# Designing a minibinder for a Vibrio CBS domain-containing protein

The target, a CBS domain-containing protein from Vibrio or one domain of it: MVMYNTSLAMGNRLPAAHSIQTEMDNNFICVGASLSVEAVIAILRSSSLTDKRLNLIFISGDAGEYLGFVYLSKVVVSQMNIIMKDIMHKSDIAISALMDKVQARKLLLDSHLPMIPIIDTRNRVIGAYSI

The starting binder, 85 residues long: SISLSELVNSDDTSDIFYLLVYIREKKGEKFGLTDEQVEKAADKLAKAFGIDASDEETKKILRDLLKNGSPESQEKFRELVEKNQ

Here is the predicted structure of the unmutated complex.
Amino acid sequence: MVMYNTSLAMGNRLPAAHSIQTEMDNNFICVGASLSVEAVIAILRSSSLTDKRLNLIFISGDAGEYLGFVYLSKVVVSQMNIIMKDIMHKSDIAISALMDKVQARKLLLDSHLPMIPIIDTRNRVIGAYSI
Amino acid sequence: SISLSELVNSDDTSDIFYLLVYIREKKGEKFGLTDEQVEKAADKLAKAFGIDASDEETKKILRDLLKNGSPESQEKFRELVEKNQ
Repeated sequence: MVMYNTSLAMGNRLPAAHSIQTEMDNNFICVGASLSVEAVIAILRSSSLTDKRLNLIFISGDAGEYLGFVYLSKVVVSQMNIIMKDIMHKSDIAISALMDKVQARKLLLDSHLPMIPIIDTRNRVIGAYSI
Repeated sequence: SISLSELVNSDDTSDIFYLLVYIREKKGEKFGLTDEQVEKAADKLAKAFGIDASDEETKKILRDLLKNGSPESQEKFRELVEKNQ
């Protein structure tokens, strides 16, 4: 399963002024953990027709739940038959869609990652946060 | 969309990884990079992977990858990256 620059409408009922949703970015790629390097390379190539300049991609499980990430540098030097699960960095560092902006920024900075995912109540990636 | 020239000239280090994406899936695709573009991309590639490209054998591997992108050049590049880790 592959999720590109997917924008899921969260609806206007959520408090916006202090939540991270006002700074959420749709510029991310999330792919399934069972996908091979070859499959991910094809996805990355097709997505380079957009203005995506990503250092890493998010990895999801079968239910779409966030599992971790892989750096693009690792993908582009790995053997074609290797799958994402075998090279990903397992991580549960993620921002809740309702998280306060100050708390979210601190989490990103403390993570030492160039970006971290924003997840919904079912742990699915709905956005990304970077500085 | 982004062109190959923009990838080579970009200040964004992630753009060199997208150039590698094109090279790795290329069968039937051709890069018409000038010698100047090849040298610039090789420098960026070496920096991105922590490769010391001061010797001519290392420079040749990087240039061959960027000009030809053949399976052999890709394997030599992979080996070079593994040695520098």

The target's site combines hydrophobic helix residues (Ile41, Leu44, Leu72, Val76, Val77) with charged Arg45 and a loop bearing Leu49 and Arg53. The binder lays helix 2 across it, supported by Phe49 in helix 3 and Arg78 and Val81 in helix 5.

Every effect described here rests on a model's assessment of a predicted interface, so structures and outcomes alike are computed, not measured. Each design is compared with the parent sequence, the best so far.

## D12S and R24Y

What happens when binder Asp12 becomes serine and Arg24 tyrosine?

The pair is predicted to impair binding severely, and the model cannot place the binder reliably. In the parent sequence, Asp12 touches target Arg53, while Arg24 hydrogen-bonds to the target backbone at Val75, Val76 and Ser78. Tyrosine is unlikely to reproduce those bonds, though either change could be responsible.

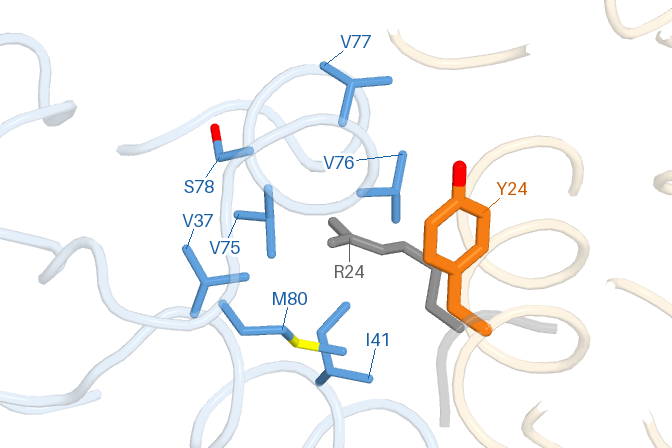
R24Y, laid onto the earlier pose near target Ile41, Val76 and Met80, with the old side chain gray, the new one orange and target residues blue. Each close-up shows one of several predicted models, with close polar atoms joined by dashes; the discussion ignores those that don't recur across predictions.

## F17I

Does binder position 17 need an aromatic ring?

The predicted effect is neutral, so the parent sequence stays. Isoleucine keeps the contacts with target Leu72 and Ser73 and adds Val76, while binder Arg24 loses some of its hold nearby. Gain and loss may cancel.

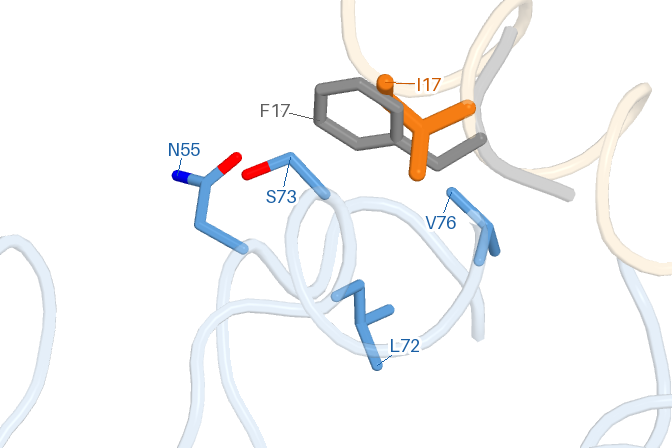
F17I with target Leu72, Ser73 and Val76.

## F17W, L20E and R78K

How does the binder fare with Trp17, Glu20 and Lys78?

The modelled interface deteriorates sharply, leaving no dependable pose. Glutamate puts a charge where leucine covered target Val76, a plausible cost. Extra bulk beside target Leu72, or a shorter side chain at target Gln79, could also contribute.

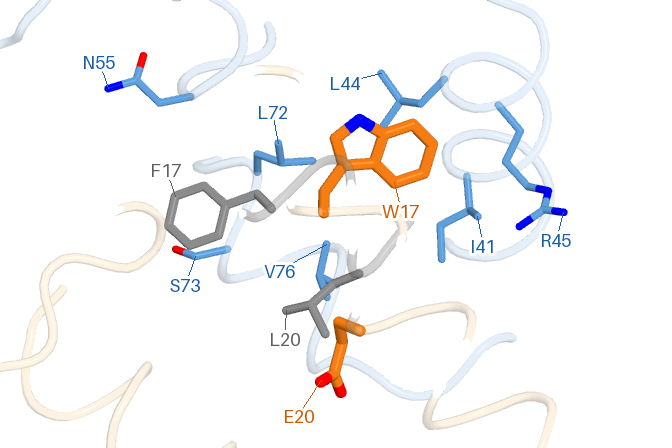
F17W and L20E with target Leu72, Ser73 and Val76.

## Y18T and F49H

Can smaller, polar residues replace binder Tyr18 and Phe49?

This design is predicted to destabilize the complex greatly, and its placement is uncertain. Tyr18 originally rests against target Arg53 and Leu72, and Phe49 against target Ser73 and Val77. Both changes give up nonpolar surface, which may explain the loss.

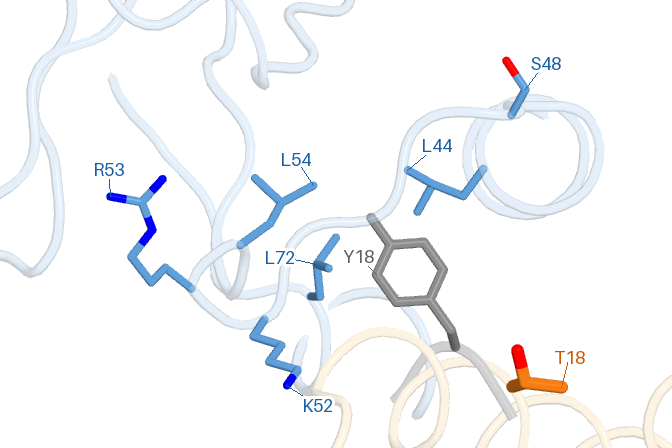
Y18T with target Leu44, Arg53 and Leu72.

## Y22W

What does a larger ring at binder position 22 do?

The predicted effect is negative. Tryptophan lies against target Arg45 just as tyrosine does, so the contacts leave the decline unexplained.

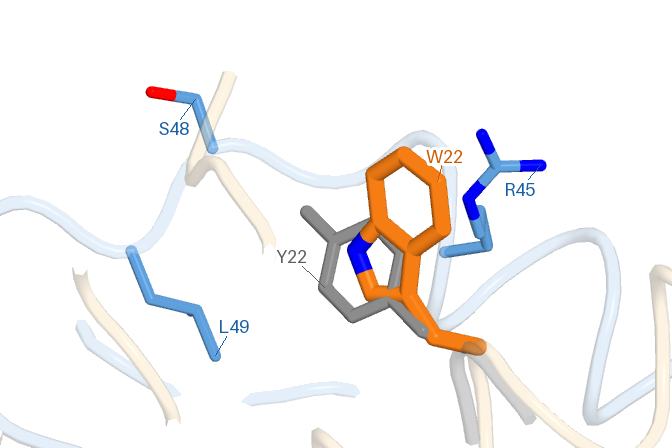
Y22W with target Arg45 and Leu49.

## E25A

What follows from trimming binder Glu25 to alanine?

The change is predicted to improve binding, and this becomes the parent sequence. Glutamate touches target Ile41 and Arg45 without forming a salt bridge. Alanine keeps the Arg45 contact, and binder Tyr22 now reaches target Leu49. Removing an unpaired charge may let the helix settle more comfortably.

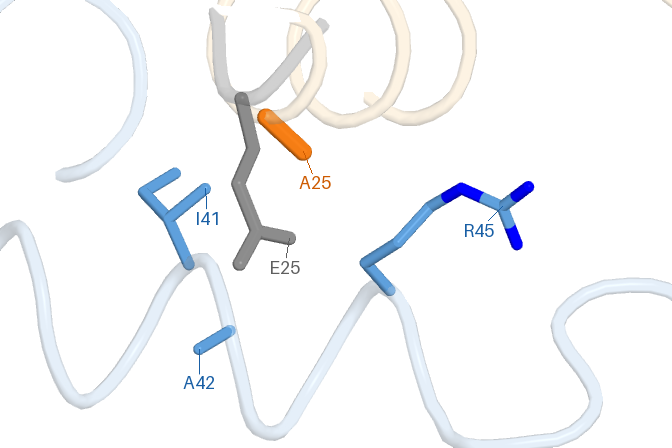
E25A with target Ile41, Ala42 and Arg45.

## E36A

What about the same change at binder Glu36, in helix 3?

Predicted binding is essentially unchanged, and the change is dropped. Neither side chain makes a lasting contact with the target. Binder Tyr22 slips off target Leu49 at no evident cost.

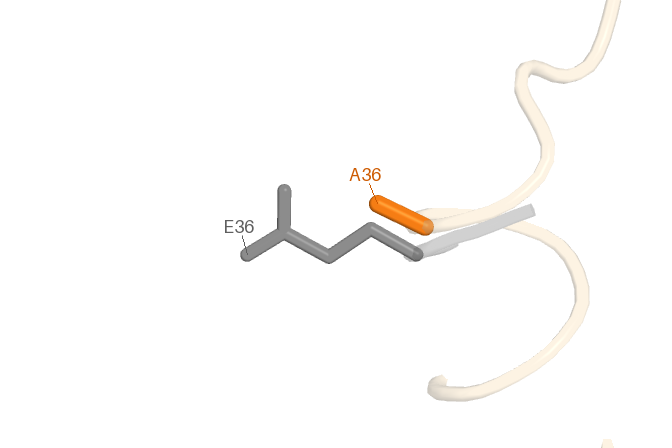
E36A, with no target residue close enough to draw.

## Y18W and R24L

How do tryptophan at binder position 18 and leucine at 24 perform together?

They are predicted to stabilize the complex greatly, and both are carried forward. Trp18 retains what Tyr18 has by this stage, contacts with target Leu49, Arg53 and Leu72 and a hydrogen bond to the Leu54 backbone, and adds Leu44. Leu24 gives up arginine's backbone bonds but meets target Ile41 as well as Val76 and Met80. Binder Arg78 also gains a hydrogen bond to the target's Ser78 backbone. Fuller hydrophobic burial is a likely reason, although neither change is tested alone.

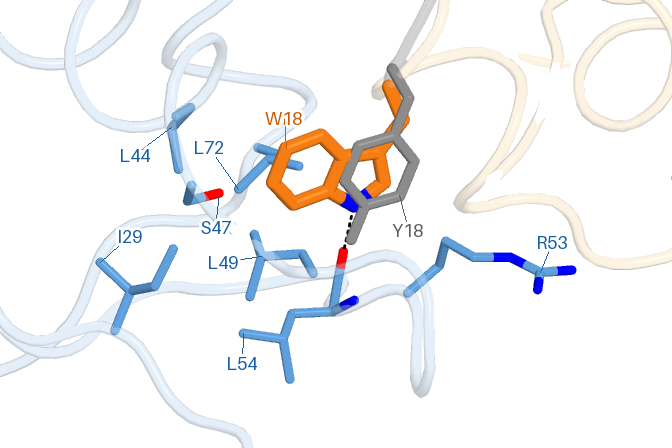
Y18W with target Leu44, Leu49, Arg53, Leu54 and Leu72.

## R78L and V81M

What if binder helix 5 presents Leu78 and Met81?

The predicted effect is strongly negative, with no trustworthy pose. In the parent sequence, Arg78 runs along target Val77, Ser78 and Gln79, and Val81 touches Val77. Leucine cannot make arginine's side-chain hydrogen bonds, and methionine may be too long for its place.

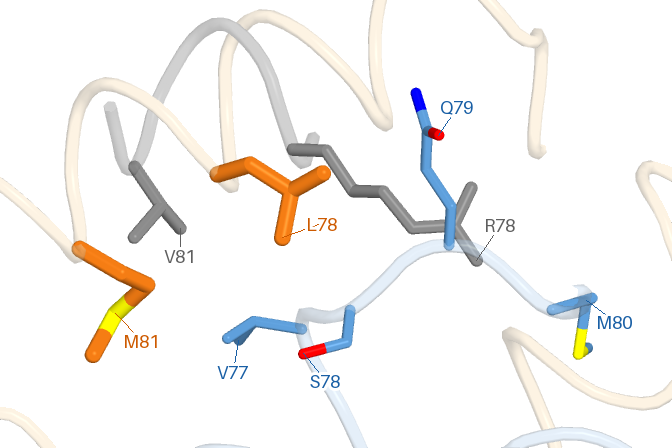
R78L and V81M with target Val77, Ser78 and Gln79.

## I2P and S14N

How does the binder respond to Pro2 and Asn14?

The modelled interface improves, giving a new parent sequence. Ile2 and Ser14 only graze the target's loop. Pro2 now sits against target Leu49, while Asn14 meets Arg53 and Asn55 and hydrogen-bonds to the Arg53 backbone. Either or both may help secure that loop.

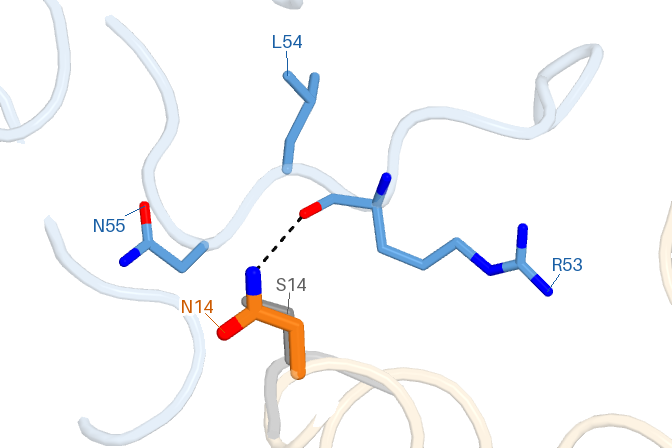
S14N with target Arg53, Leu54 and Asn55.

## P2G and L7I

What comes of glycine at binder position 2 and isoleucine at 7?

The pair is predicted to impair binding. Glycine loses proline's contact with target Leu49, whereas position 7 merely brushes target Arg53 before and after. That makes the loss of proline the likelier cause.

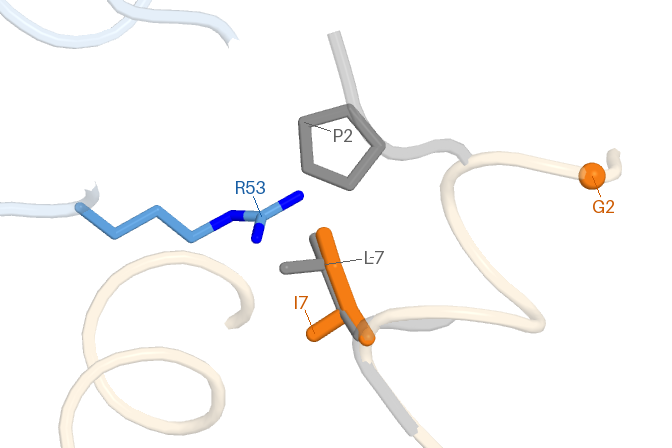
P2G and L7I near target Arg53, with the old binder laid onto the new pose.

## L20I

Does the branching of binder residue 20 matter?

The modelled interface holds about level, and leucine stays. Both isomers cover target Val76, and although binder Val21 loses touch with target Arg45, either seems adequate.

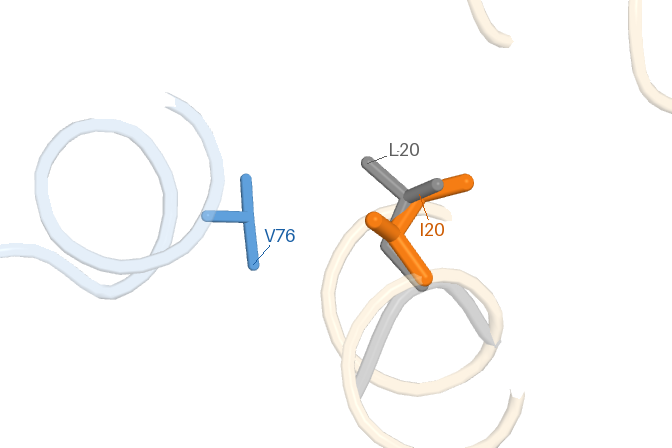
L20I with target Val76.

## P2M and R78L

How do binder Met2 and Leu78 compare with proline and arginine?

They are predicted to destabilize the complex. Met2 leaves target Leu49, and Leu78 keeps target Val77 and Gln79 but loses Ser78. New contacts, from binder Asn14 to the target's Leu54 backbone and from binder Lys27 to target Glu38, apparently fail to compensate.

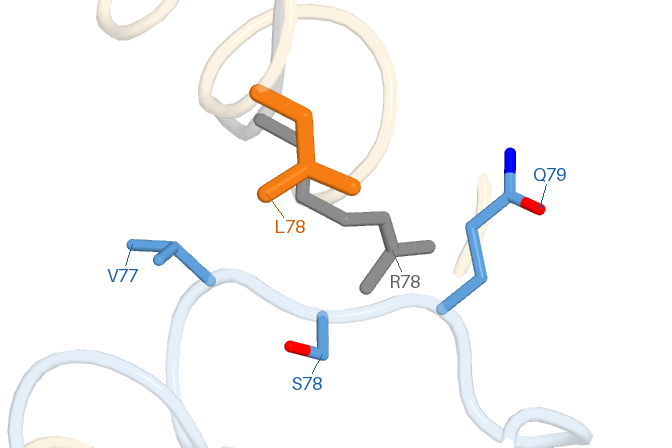
R78L with target Val77, Ser78 and Gln79.

## D15S and L24R

What happens if binder Asp15 becomes serine while arginine returns to 24?

Predicted binding is heavily impaired. Ser15 loses the salt bridge to target Arg53, and binder Pro2 and Arg78 each lose a contact. Arg24 recovers its hydrogen bonds to the target backbone, but these do not rescue the design. The missing salt bridge is a reasonable suspect, though its effect is not isolated.

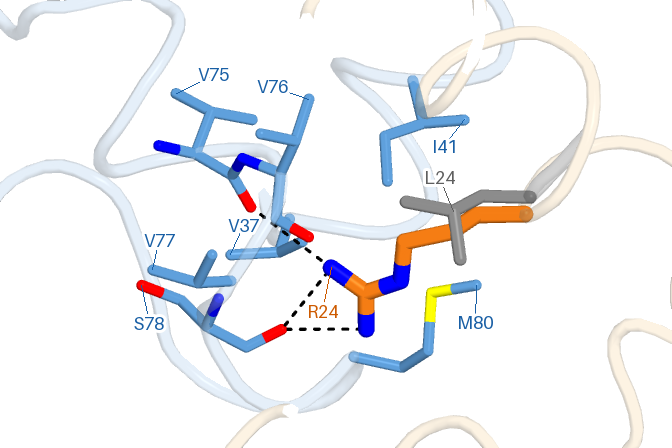
L24R with target Ile41, Val75, Val76, Ser78 and Met80.

## A25D, R78A and V81F

What is the effect of Asp25, Ala78 and Phe81 in the binder?

The modelled interface deteriorates greatly, and the pose shifts. Asp25 forms a salt bridge with target Arg45, but Ala78 gives up target Ser78 and Gln79, and Phe81 moves from target Val77 to Tyr71 and Ser73. A new charge pair seems unable to offset the displacement of helix 5.

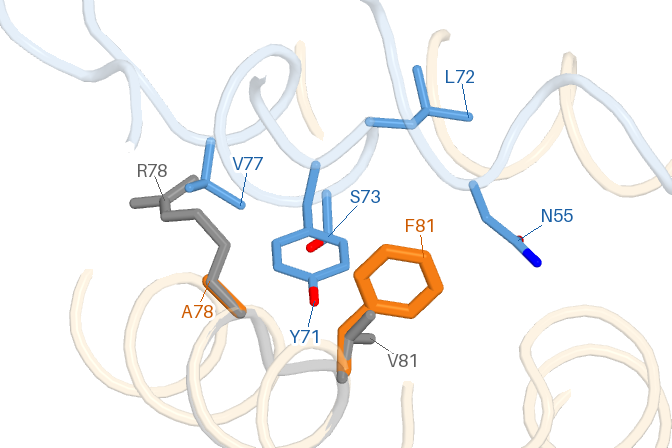
R78A and V81F near target Tyr71, Ser73 and Val77, with the old binder laid onto the new pose.

## S5A, T13P and L45I

How do Ala5, Pro13 and Ile45 affect the binder?

The predicted effect is positive, and all three join the parent sequence. None holds a contact with the target before or after. Binder Asn14 gains target Leu54 while binder Leu24 loses target Met80, which hardly explains the result. The benefit may be indirect, perhaps from proline steadying the start of helix 2.

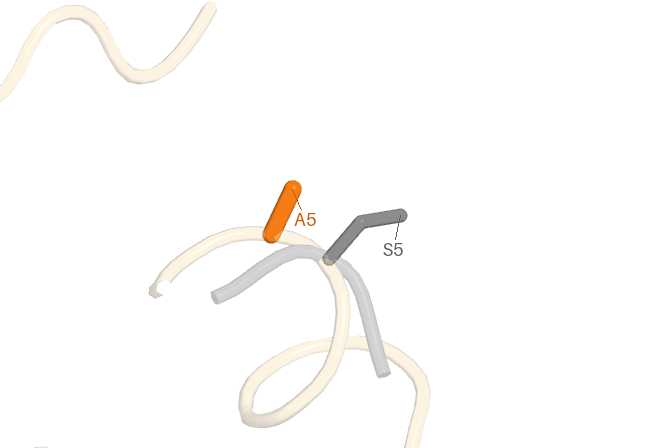
S5A, with no target residue close enough to draw.

## D15N, L20M and V81T

What do binder Asn15, Met20 and Thr81 do together?

They are predicted to destabilize the complex severely. Met20 and Thr81 keep their target partners, Val76 and Val77. Uncharged Asn15, however, loses the salt bridge to target Arg53, and binder Asp12 and Asn14 no longer rest against that arginine. As with D15S, this suggests that the charge matters.

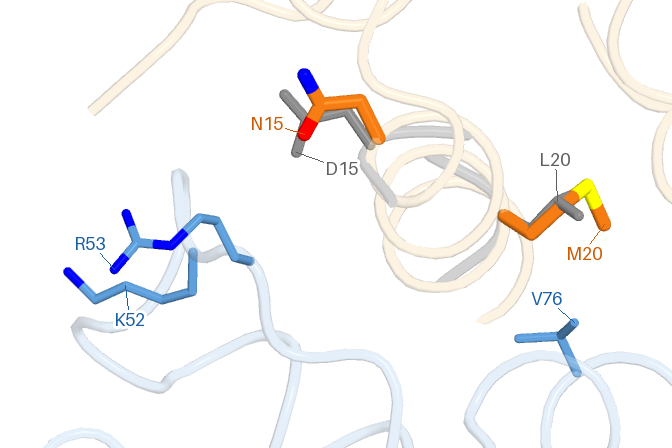
D15N and L20M with target Lys52, Arg53 and Val76.

## V81I

What does one more carbon at binder position 81 do?

The predicted effect is negligible, so valine remains. Isoleucine touches the same target Val77. Binder Lys26 comes near the like-charged target Arg45, without a clear penalty.

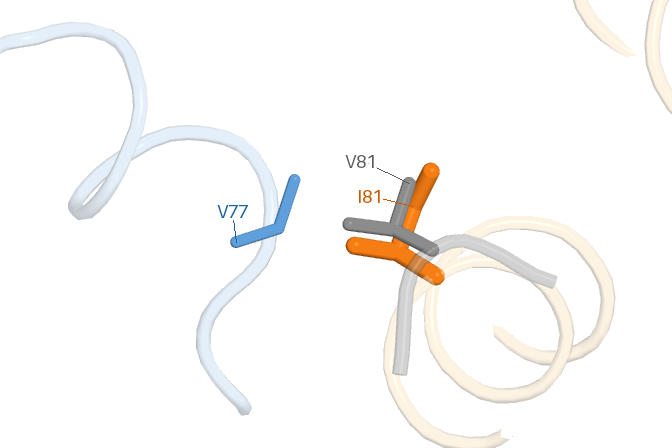
V81I with target Val77.

## Y22W and F49H

How do binder Trp22 and His49 fare in the present parent sequence?

They are predicted to impair binding greatly. Trp22 adds target Leu49 to its Arg45 contact, but His49 keeps only target Val77, losing Ser73. Binder Asp12 and Asn14 also lose packing against target Arg53. Y22W is unfavorable alone in an earlier design, so histidine need not account for the whole decline.

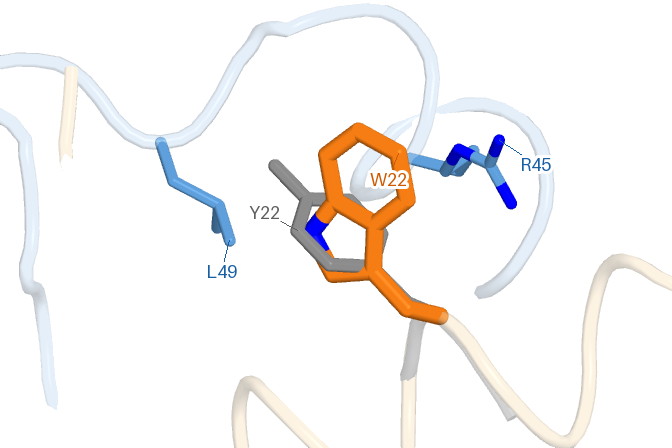
Y22W with target Arg45 and Leu49.

## The resulting binder

The best design carries I2P, S5A, T13P, S14N, Y18W, R24L, E25A and L45I. Its interface is confidently modelled, and it is predicted to bind far better than the starting binder.

Its sequence: SPSLAELVNSDDPNDIFWLLVYILAKKGEKFGLTDEQVEKAADKIAKAFGIDASDEETKKILRDLLKNGSPESQEKFRELVEKNQ

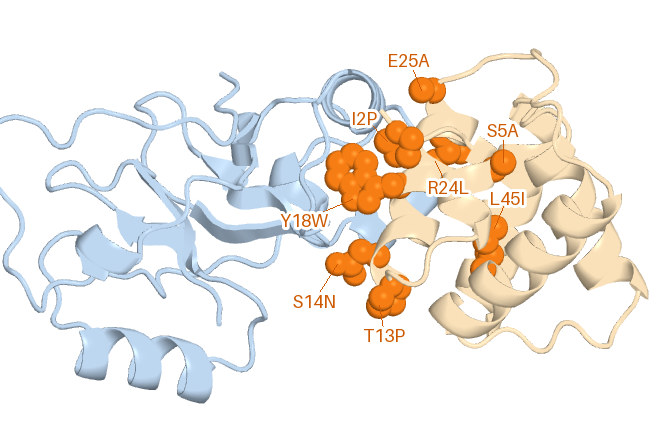
The whole final complex, with the target pale blue, the binder pale orange and side chains that differ from the start as orange spheres.

## What this target wants

The predictions favor a hydrophobic face on binder helix 2: Trp18 against target Leu44, Leu49 and Leu72, Val21 against Leu44, and Leu24 against Ile41 and Val76. Binder position 17 accepts phenylalanine or isoleucine, and 20 leucine or isoleucine. Beside target Arg45, alanine is preferred to glutamate at 25, and tyrosine to tryptophan at 22.

At the target's loop, the favored binders offer Asp15 to the charge of Arg53, Asn14 to its backbone and Pro2 to Leu49. Around target Val77, they keep Phe49, a valine or isoleucine at 81, and Arg78, which also bonds to the target's Ser78 backbone.

The predictions argue against neutralizing binder Asp15, replacing Pro2 or Arg78, and putting polar residues at 20 or 49, although these warnings all come from combined changes.